# Shaping an antibody against proteasome assembly chaperone 3

A proline, just past two acidic residues at the start of a helix, marks this site on proteasome assembly chaperone 3 from Euthyneura. The sequence may represent one domain. All structures and binding effects here come from computer prediction, not laboratory measurement.

Target: MAAPSDSSSRRSIVPYKQAADEVLGHHTEVVVNKFEDHLFVIVTQYMKIGTVVEVRRELISDEVQGDIPEFSTKVLLGKDEPITHVVAKKIVTEINPPIPVILTLALKDTSLETAEAVIRLIKLCL

Starting antibody Fv: VH: EVQLVESGGGLVQPGGSLRLSCAASGFRIRYYDMHWVRQAPGKGLEWVASISANWDNTYYADSVKGRFTISADTSKNTAYLQMNSLRAEDTAVYYCARLYPDETNLSIYFDYWGQGTLVTVSS VL: DIQMTQSPSSLSASVGDRVTITCRASQSNVYGLAWYQQKPGKAPKLLIYSASNLQSGVPSRFSGSRSGTDFTLTISSLQPEDFATYYCQQSYSYLFTFGQGTKVEIK

In silico complex, binder last:
Amino acid sequence: MAAPSDSSSRRSIVPYKQAADEVLGHHTEVVVNKFEDHLFVIVTQYMKIGTVVEVRRELISDEVQGDIPEFSTKVLLGKDEPITHVVAKKIVTEINPPIPVILTLALKDTSLETAEAVIRLIKLCL
Amino acid sequence: EVQLVESGGGLVQPGGSLRLSCAASGFRIRYYDMHWVRQAPGKGLEWVASISANWDNTYYADSVKGRFTISADTSKNTAYLQMNSLRAEDTAVYYCARLYPDETNLSIYFDYWGQGTLVTVSS
Amino acid sequence: DIQMTQSPSSLSASVGDRVTITCRASQSNVYGLAWYQQKPGKAPKLLIYSASNLQSGVPSRFSGSRSGTDFTLTISSLQPEDFATYYCQQSYSYLFTFGQGTKVEIK
Repeated sequence: MAAPSDSSSRRSIVPYKQAADEVLGHHTEVVVNKFEDHLFVIVTQYMKIGTVVEVRRELISDEVQGDIPEFSTKVLLGKDEPITHVVAKKIVTEINPPIPVILTLALKDTSLETAEAVIRLIKLCL
Repeated sequence: EVQLVESGGGLVQPGGSLRLSCAASGFRIRYYDMHWVRQAPGKGLEWVASISANWDNTYYADSVKGRFTISADTSKNTAYLQMNSLRAEDTAVYYCARLYPDETNLSIYFDYWGQGTLVTVSS
Repeated sequence: DIQMTQSPSSLSASVGDRVTITCRASQSNVYGLAWYQQKPGKAPKLLIYSASNLQSGVPSRFSGSRSGTDFTLTISSLQPEDFATYYCQQSYSYLFTFGQGTKVEIK
């Protein structure tokens, strides 16, 4: 596994880090930009942005339990497919950020191994 | 317990309209993608339409696009399929199904189905 | 479109027989596959999800496996209640695709 490659984060208005690895034979890159009001996370195996998903923690009303915090997902750009929401929600749940996430996904596969590797790369950039 | 109950099927002439309902109990439909899947007599299963959780998006098979509209009503916990400009090839049993988003296995599948409602389009 | 080629289209078997049904995906990027059982006049019922996971309440004689683009449903010892039609279903895109079905009949 290749060591993550990142540019050092200085305290600025737009700090970022990046990491990369080979995942199931595919070059995989992650970039995390931290903004005051959201995280911008790029995940790509195509060297392209891909599908843009907004993920927010929201209170979900339930008849039995009342308001429950849960992540909600919305595709802002690109193909809106059910698997996209599942993958986005898994990634963001595992990193558990305190602010909303704009997540871009350009993956060749949605396997568990790929998702786990992506999560590890994102965590290196937090 | 999770249940899905379809209604609204019947006999209609070509070019006519019907509205199918899928009443859900045991869960809140706003949190799940809801789907319609049909089965023509003696044939296999064909996906027809879906509405995403929170109603943000709707999707349709090419064979029904422009003629069918899927919708949902949170207060009634019910999904609907409005079928317009019906054709003989739309004759089928229509099932409503809940899509389960399995985050653990990164997979999606229909974990609950209704009993189906028959739509017959005949002159 | 991802196409699922299911085989055989029908088979005749006796109680106690081992039965194998195959679905082949047209693309190698199919990640999840579900198997459903449908009895005449009834809705489909989920048996297997994610290629090999057994749904709660489904007898252990049912199993699923994957090898590349080939997915297999196996019934280790066929029972009278297993005579039904079986469907595979892929979930890669919003265009959900079912296999054509395999009817399992007595004899």

Numbering runs sequentially along each chain. Each mutant is built from and compared with the reference, the best design so far.

## CDR-H1 and neighboring loops

Heavy-chain Tyr31 packs against target Ile60 and hydrogen-bonds to the Ser61 backbone. Is any binding benefit predicted from Tyr31 to Arg?

Result: Yes, a predicted benefit, and this mutant becomes the reference. Arginine forms a salt bridge with target Glu70, which probably outweighs the tyrosine's contacts.

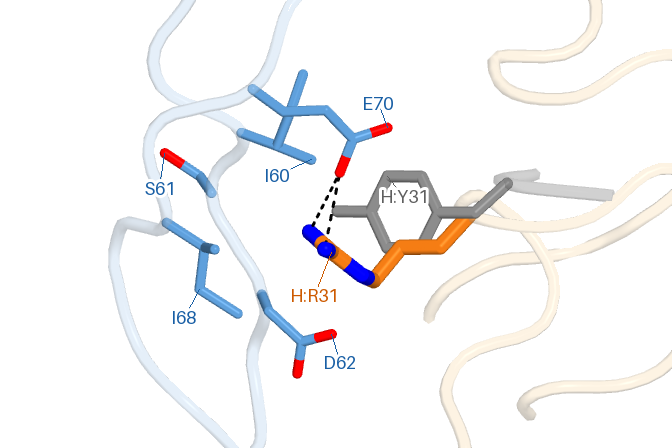
Heavy-chain Tyr31 to Arg near target Ile60, Ser61 and Glu70, with the old side chain gray, the new one orange and target residues blue. Each close-up shows one of several predicted models, with close polar atoms joined by dashes; the text counts only contacts that most of the models share.

Light-chain Tyr31 grazes target Thr110 and Ser111. Does Tyr31 to His leave predicted affinity intact?

Result: Yes, predicted affinity is intact. Histidine rests against target Asp109 and Ser111 without evident advantage, so the reference stands.

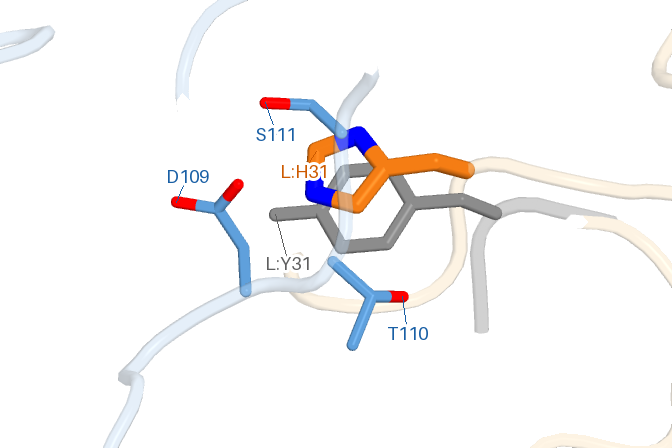
Light-chain Tyr31 to His near target Asp109, Thr110 and Ser111.

Heavy-chain Arg28 brushes target Asp62 and Glu63, and light-chain Tyr92 brushes Glu81 and Ile83. Which direction does modelled binding move with Arg28 to Lys plus Tyr92 to Leu?

Result: Nowhere; the prediction stays about flat, and neither is kept. Lysine preserves the positive charge and packs against target Glu63, while leucine makes only glancing contacts.

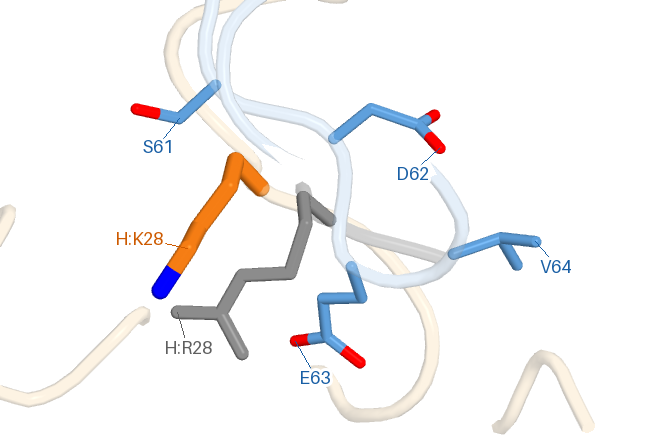
Heavy-chain Arg28 to Lys near target Asp62 and Glu63.

## Around the start of the target helix

Light-chain Gly32 and Ser91 have no lasting target contact. Is any benefit predicted from Gly32 to Gln plus Ser91 to Leu?

Result: Yes, predicted binding improves, and both enter the reference. Glutamine meets target Ile83, leucine skims Pro82, and light-chain Tyr92 gains a hydrogen bond to target Glu81. Larger side chains may fill empty space, though neither can be credited alone.

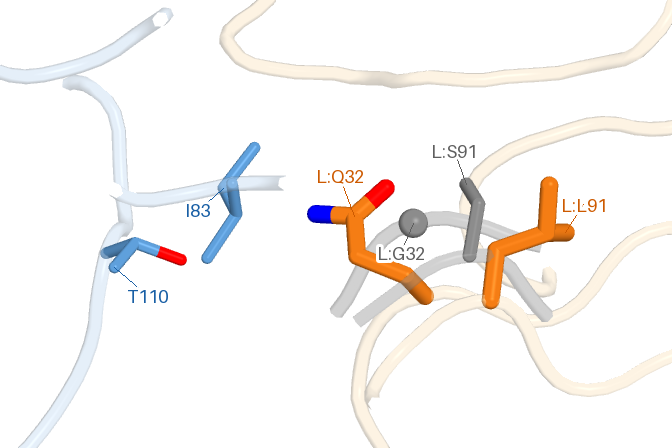
Light-chain Gly32 to Gln and Ser91 to Leu near target Ile83 and Thr110.

Heavy-chain Tyr59 grazes target Asp80, while light-chain Tyr94 lies against Asp80, Glu81 and Pro82. Does modelled affinity survive Tyr59 to Ser plus Tyr94 to Glu?

Result: Yes, modelled affinity holds, and the reference stays. Serine loses touch, and glutamate only brushes target Lys79. Gains elsewhere, including a hydrogen bond from heavy-chain Asn57 to target Asp80, may compensate.

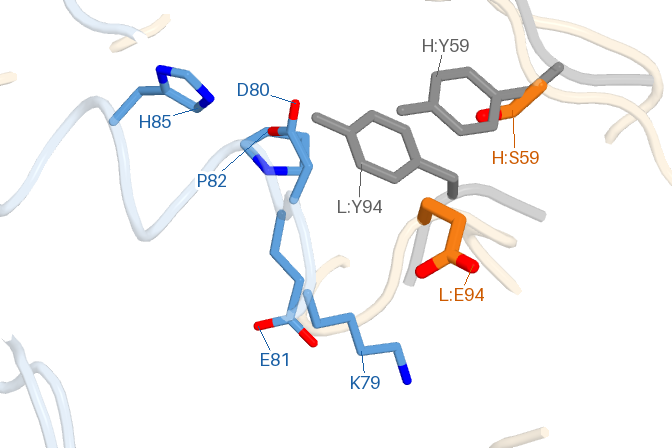
Heavy-chain Tyr59 to Ser and light-chain Tyr94 to Glu near target Lys79 through Pro82.

Light-chain Tyr92 packs against and hydrogen-bonds to target Glu81. Which way does predicted binding move with Tyr92 to Asp?

Result: Predicted binding stays level, and the reference is unchanged. Aspartate merely skims target Glu81 and Pro82, suggesting that the hydrogen bond is dispensable.

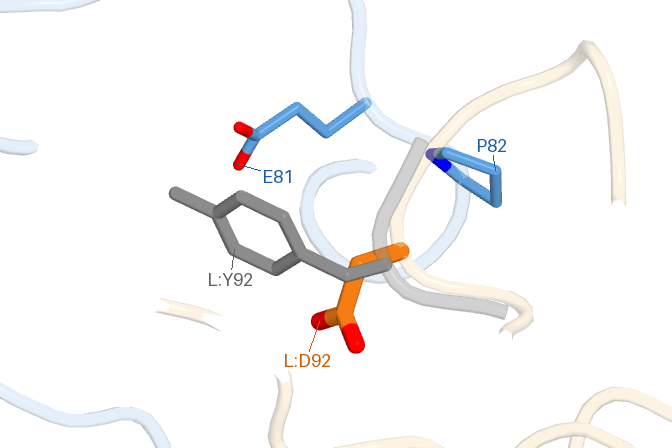
Light-chain Tyr92 to Asp near target Glu81 and Pro82.

## CDR-H3 along the helix

Heavy-chain Pro101 lightly touches target Val86. Is any benefit expected from Pro101 to Glu?

Result: Yes, a predicted gain, making this the reference. Glutamate packs against target Val86 and forms a salt bridge with Lys89, plausibly suiting both the nonpolar surface and the charge beside it.

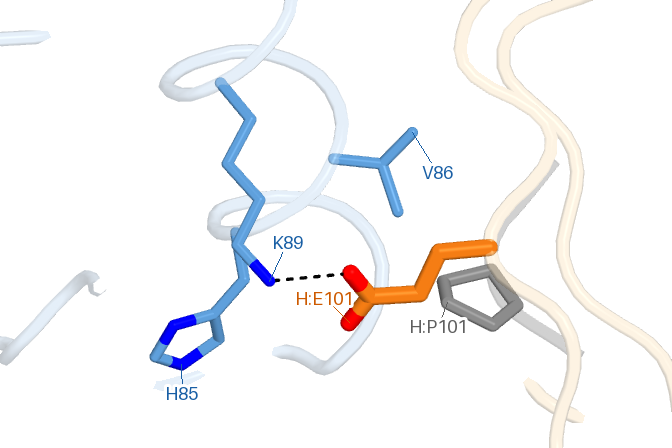
Heavy-chain Pro101 to Glu near target Val86 and Lys89.

Heavy-chain Leu106 nestles among target Val86, Val87, Lys90 and Leu112. Does Leu106 to Gln leave predicted affinity intact?

Result: No, predicted affinity drops sharply, so leucine stays. Glutamine touches target Lys90, Ser111 and Leu112 but loses both valines, and heavy-chain Glu103 loses its backbone hydrogen bond to target Lys90. A polar amide probably fits this greasy patch poorly.

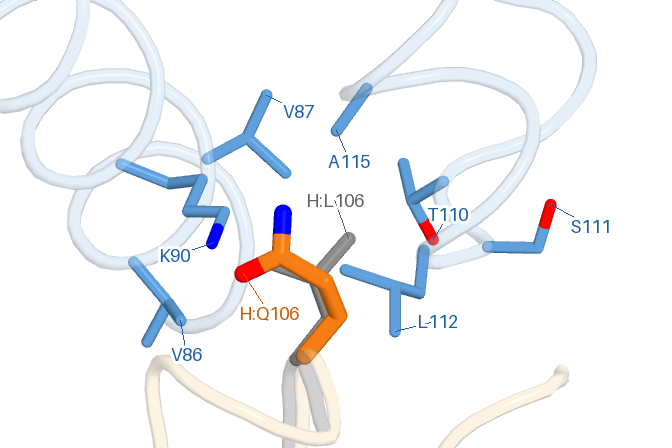
Heavy-chain Leu106 to Gln near target Val86, Val87, Lys90 and Leu112.

## CDR-L3 and the target proline

Light-chain Leu91 skims target Pro82, and its neighbor Tyr92 packs against and hydrogen-bonds to target Glu81. Where does modelled binding go with Leu91 to Gln plus Tyr92 to Ser?

Result: Downward in the model, and both are discarded. Glutamine packs against target Pro82, while serine loses contact. Since position 92 tolerates aspartate, added polarity at 91 may be responsible, but this pair cannot prove it.

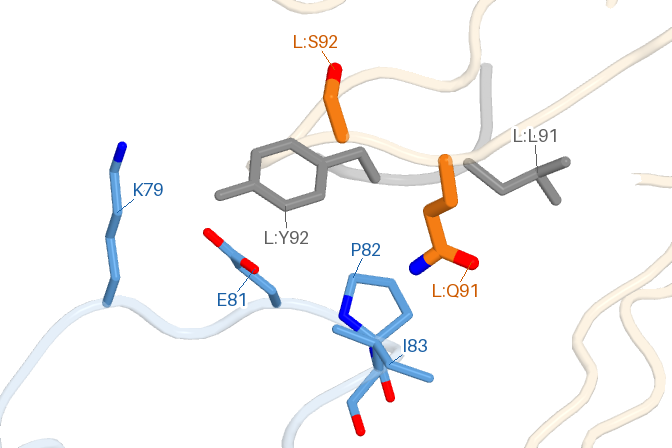
Light-chain Leu91 to Gln and Tyr92 to Ser near target Glu81, Pro82 and Ile83.

Light-chain Phe96 rests on target Pro82. Is any benefit predicted from Phe96 to Ile?

Result: None. It is a predicted liability and is dropped. Isoleucine makes no steady contact, and the salt bridge from heavy-chain Glu101 to target Lys89 disappears. Aromatic rings stack well on proline, so phenylalanine may help seat the antibody.

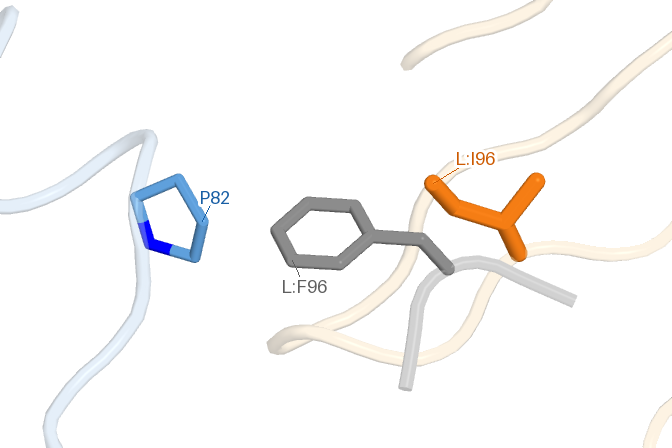
Light-chain Phe96 to Ile near target Pro82.

Light-chain Tyr94 covers target Asp80, Glu81 and Pro82. Does Tyr94 to Asn preserve computed affinity?

Result: Yes, computed affinity is about the same, and the reference stands. Asparagine still meets target Pro82 and hydrogen-bonds to the Asp80 backbone, perhaps making up for the missing ring.

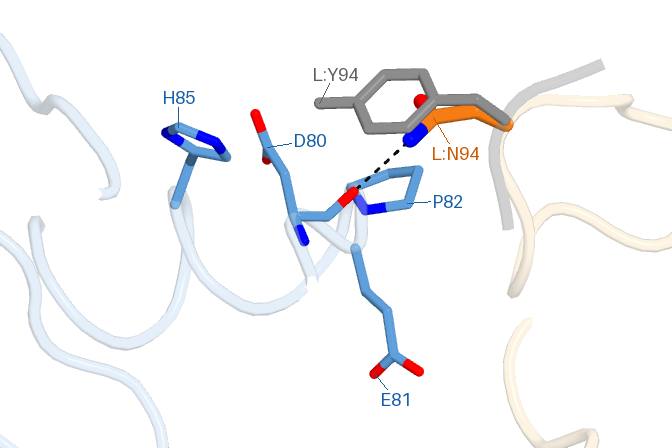
Light-chain Tyr94 to Asn near target Asp80, Glu81 and Pro82.

## CDR-H3 and the loops beside it

Heavy-chain Asp102 grazes target Val86. Which direction does predicted binding move with Asp102 to Val?

Result: Predicted binding falls, so aspartate stays. Valine grazes the same residue, leaving the drop unexplained by direct contacts. Heavy-chain Glu103 loses its backbone hydrogen bond to target Lys90, possibly reflecting a shifted loop.

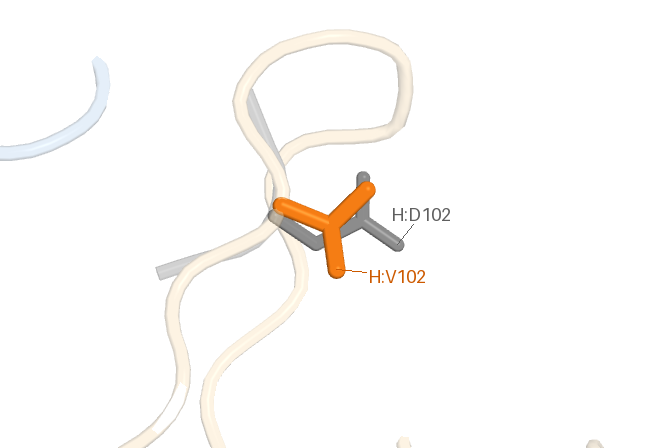
Heavy-chain Asp102 to Val, with no target residue close enough to draw.

Heavy-chain Ile108 packs against target Pro82. Is any benefit expected from Ile108 to Ser?

Result: None. It is a large predicted liability and is discarded. Serine loses contact with the target, probably leaving a gap where a nonpolar side chain covered the proline.

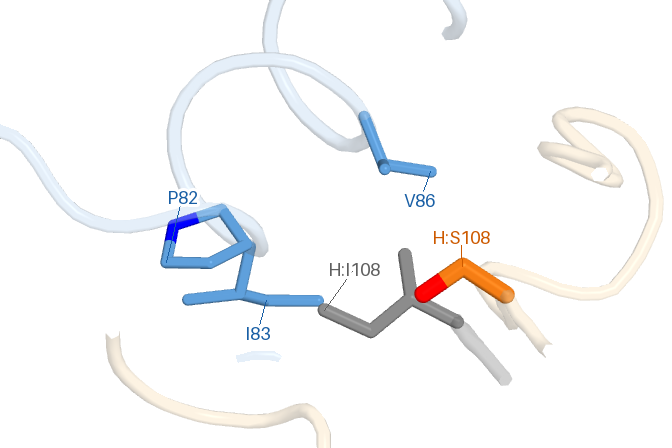
Heavy-chain Ile108 to Ser near target Pro82, Ile83 and Val86.

Heavy-chain Ile108 still meets target Pro82, and light-chain Tyr92 still packs against and hydrogen-bonds to target Glu81. Do Ile108 to Val and Tyr92 to Asp together leave predicted affinity intact?

Result: No, predicted affinity actually increases, and both join the reference. Valine keeps the proline contact, while aspartate only brushes target Glu81 and Pro82. The aspartate alone was neutral in an earlier reference, which points toward valine without isolating it. The contacts do not explain the gain.

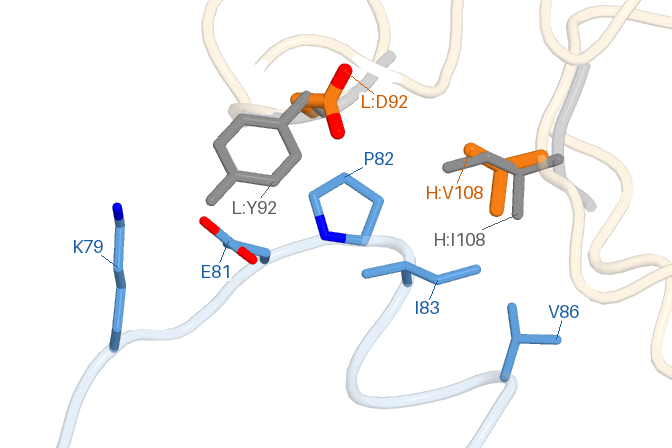
Heavy-chain Ile108 to Val and light-chain Tyr92 to Asp near target Glu81, Pro82 and Ile83.

Heavy-chain Leu106 now touches target Val87, Lys90 and Leu112. Which way does modelled binding move with Leu106 to Met?

Result: Nowhere much in the model, so leucine remains. Methionine keeps those contacts and adds target Val86, Ser111 and Ala115, though heavy-chain Glu103 loses its backbone hydrogen bond. Given the glutamine result, nonpolar character seems to matter more than reach.

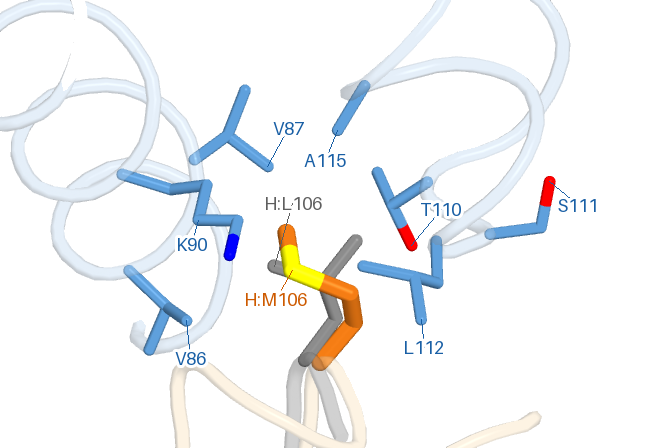
Heavy-chain Leu106 to Met near target Val86, Val87, Lys90, Leu112 and Ala115.

Heavy-chain Asn54, in CDR-H2, brushes target Ser72 and Thr73. Is any benefit predicted from Asn54 to Asp?

Result: No predicted benefit, no harm, and the reference stands. Aspartate grazes target Thr73 and Lys74, apparently too loosely for its charge to help.

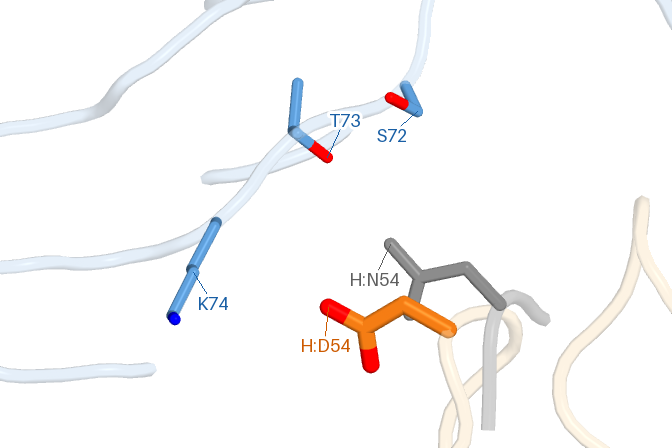
Heavy-chain Asn54 to Asp near target Ser72, Thr73 and Lys74.

## The whole interface

The best design carries heavy-chain Arg31, Glu101 and Val108 with light-chain Gln32, Leu91 and Asp92. It is predicted to bind far better than the starting antibody, with a confidently modelled interface.

Final design: VH: EVQLVESGGGLVQPGGSLRLSCAASGFRIRRYDMHWVRQAPGKGLEWVASISANWDNTYYADSVKGRFTISADTSKNTAYLQMNSLRAEDTAVYYCARLYEDETNLSVYFDYWGQGTLVTVSS VL: DIQMTQSPSSLSASVGDRVTITCRASQSNVYQLAWYQQKPGKAPKLLIYSASNLQSGVPSRFSGSRSGTDFTLTISSLQPEDFATYYCQQLDSYLFTFGQGTKVEIK

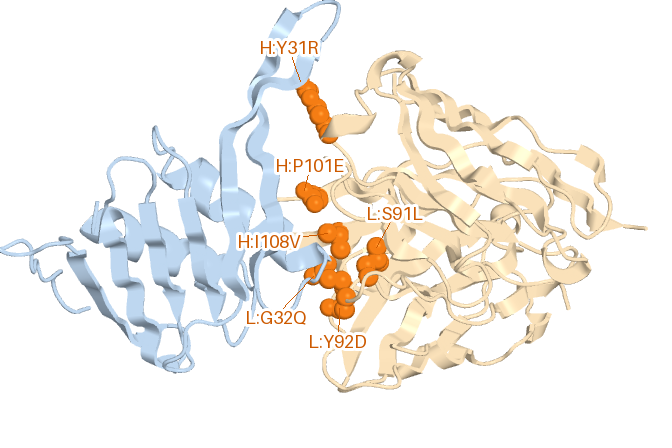
The final complex, with the target pale blue, the antibody pale orange and side chains that differ from the start as orange spheres.

The predictions favor nonpolar cover for the target helix. Target Pro82 suits an aromatic ring at light-chain 96 and a branched hydrophobic side chain at heavy-chain 108. The patch around target Val87 and Leu112 suits leucine or methionine at heavy-chain 106.

Around that core, they favor complementary charges: heavy-chain Arg31 with target Glu70, and heavy-chain Glu101 with target Lys89. The final model also pairs heavy-chain Arg30 with target Glu58 and heavy-chain Glu103 with target Lys90, though neither position is varied here.

Light-chain 31, 92 and 94 and heavy-chain 54 appear more forgiving. The predictions argue against polar side chains at heavy-chain 106 or 108, losing the ring at light-chain 96, valine at heavy-chain 102, and combining light-chain Gln91 with Ser92.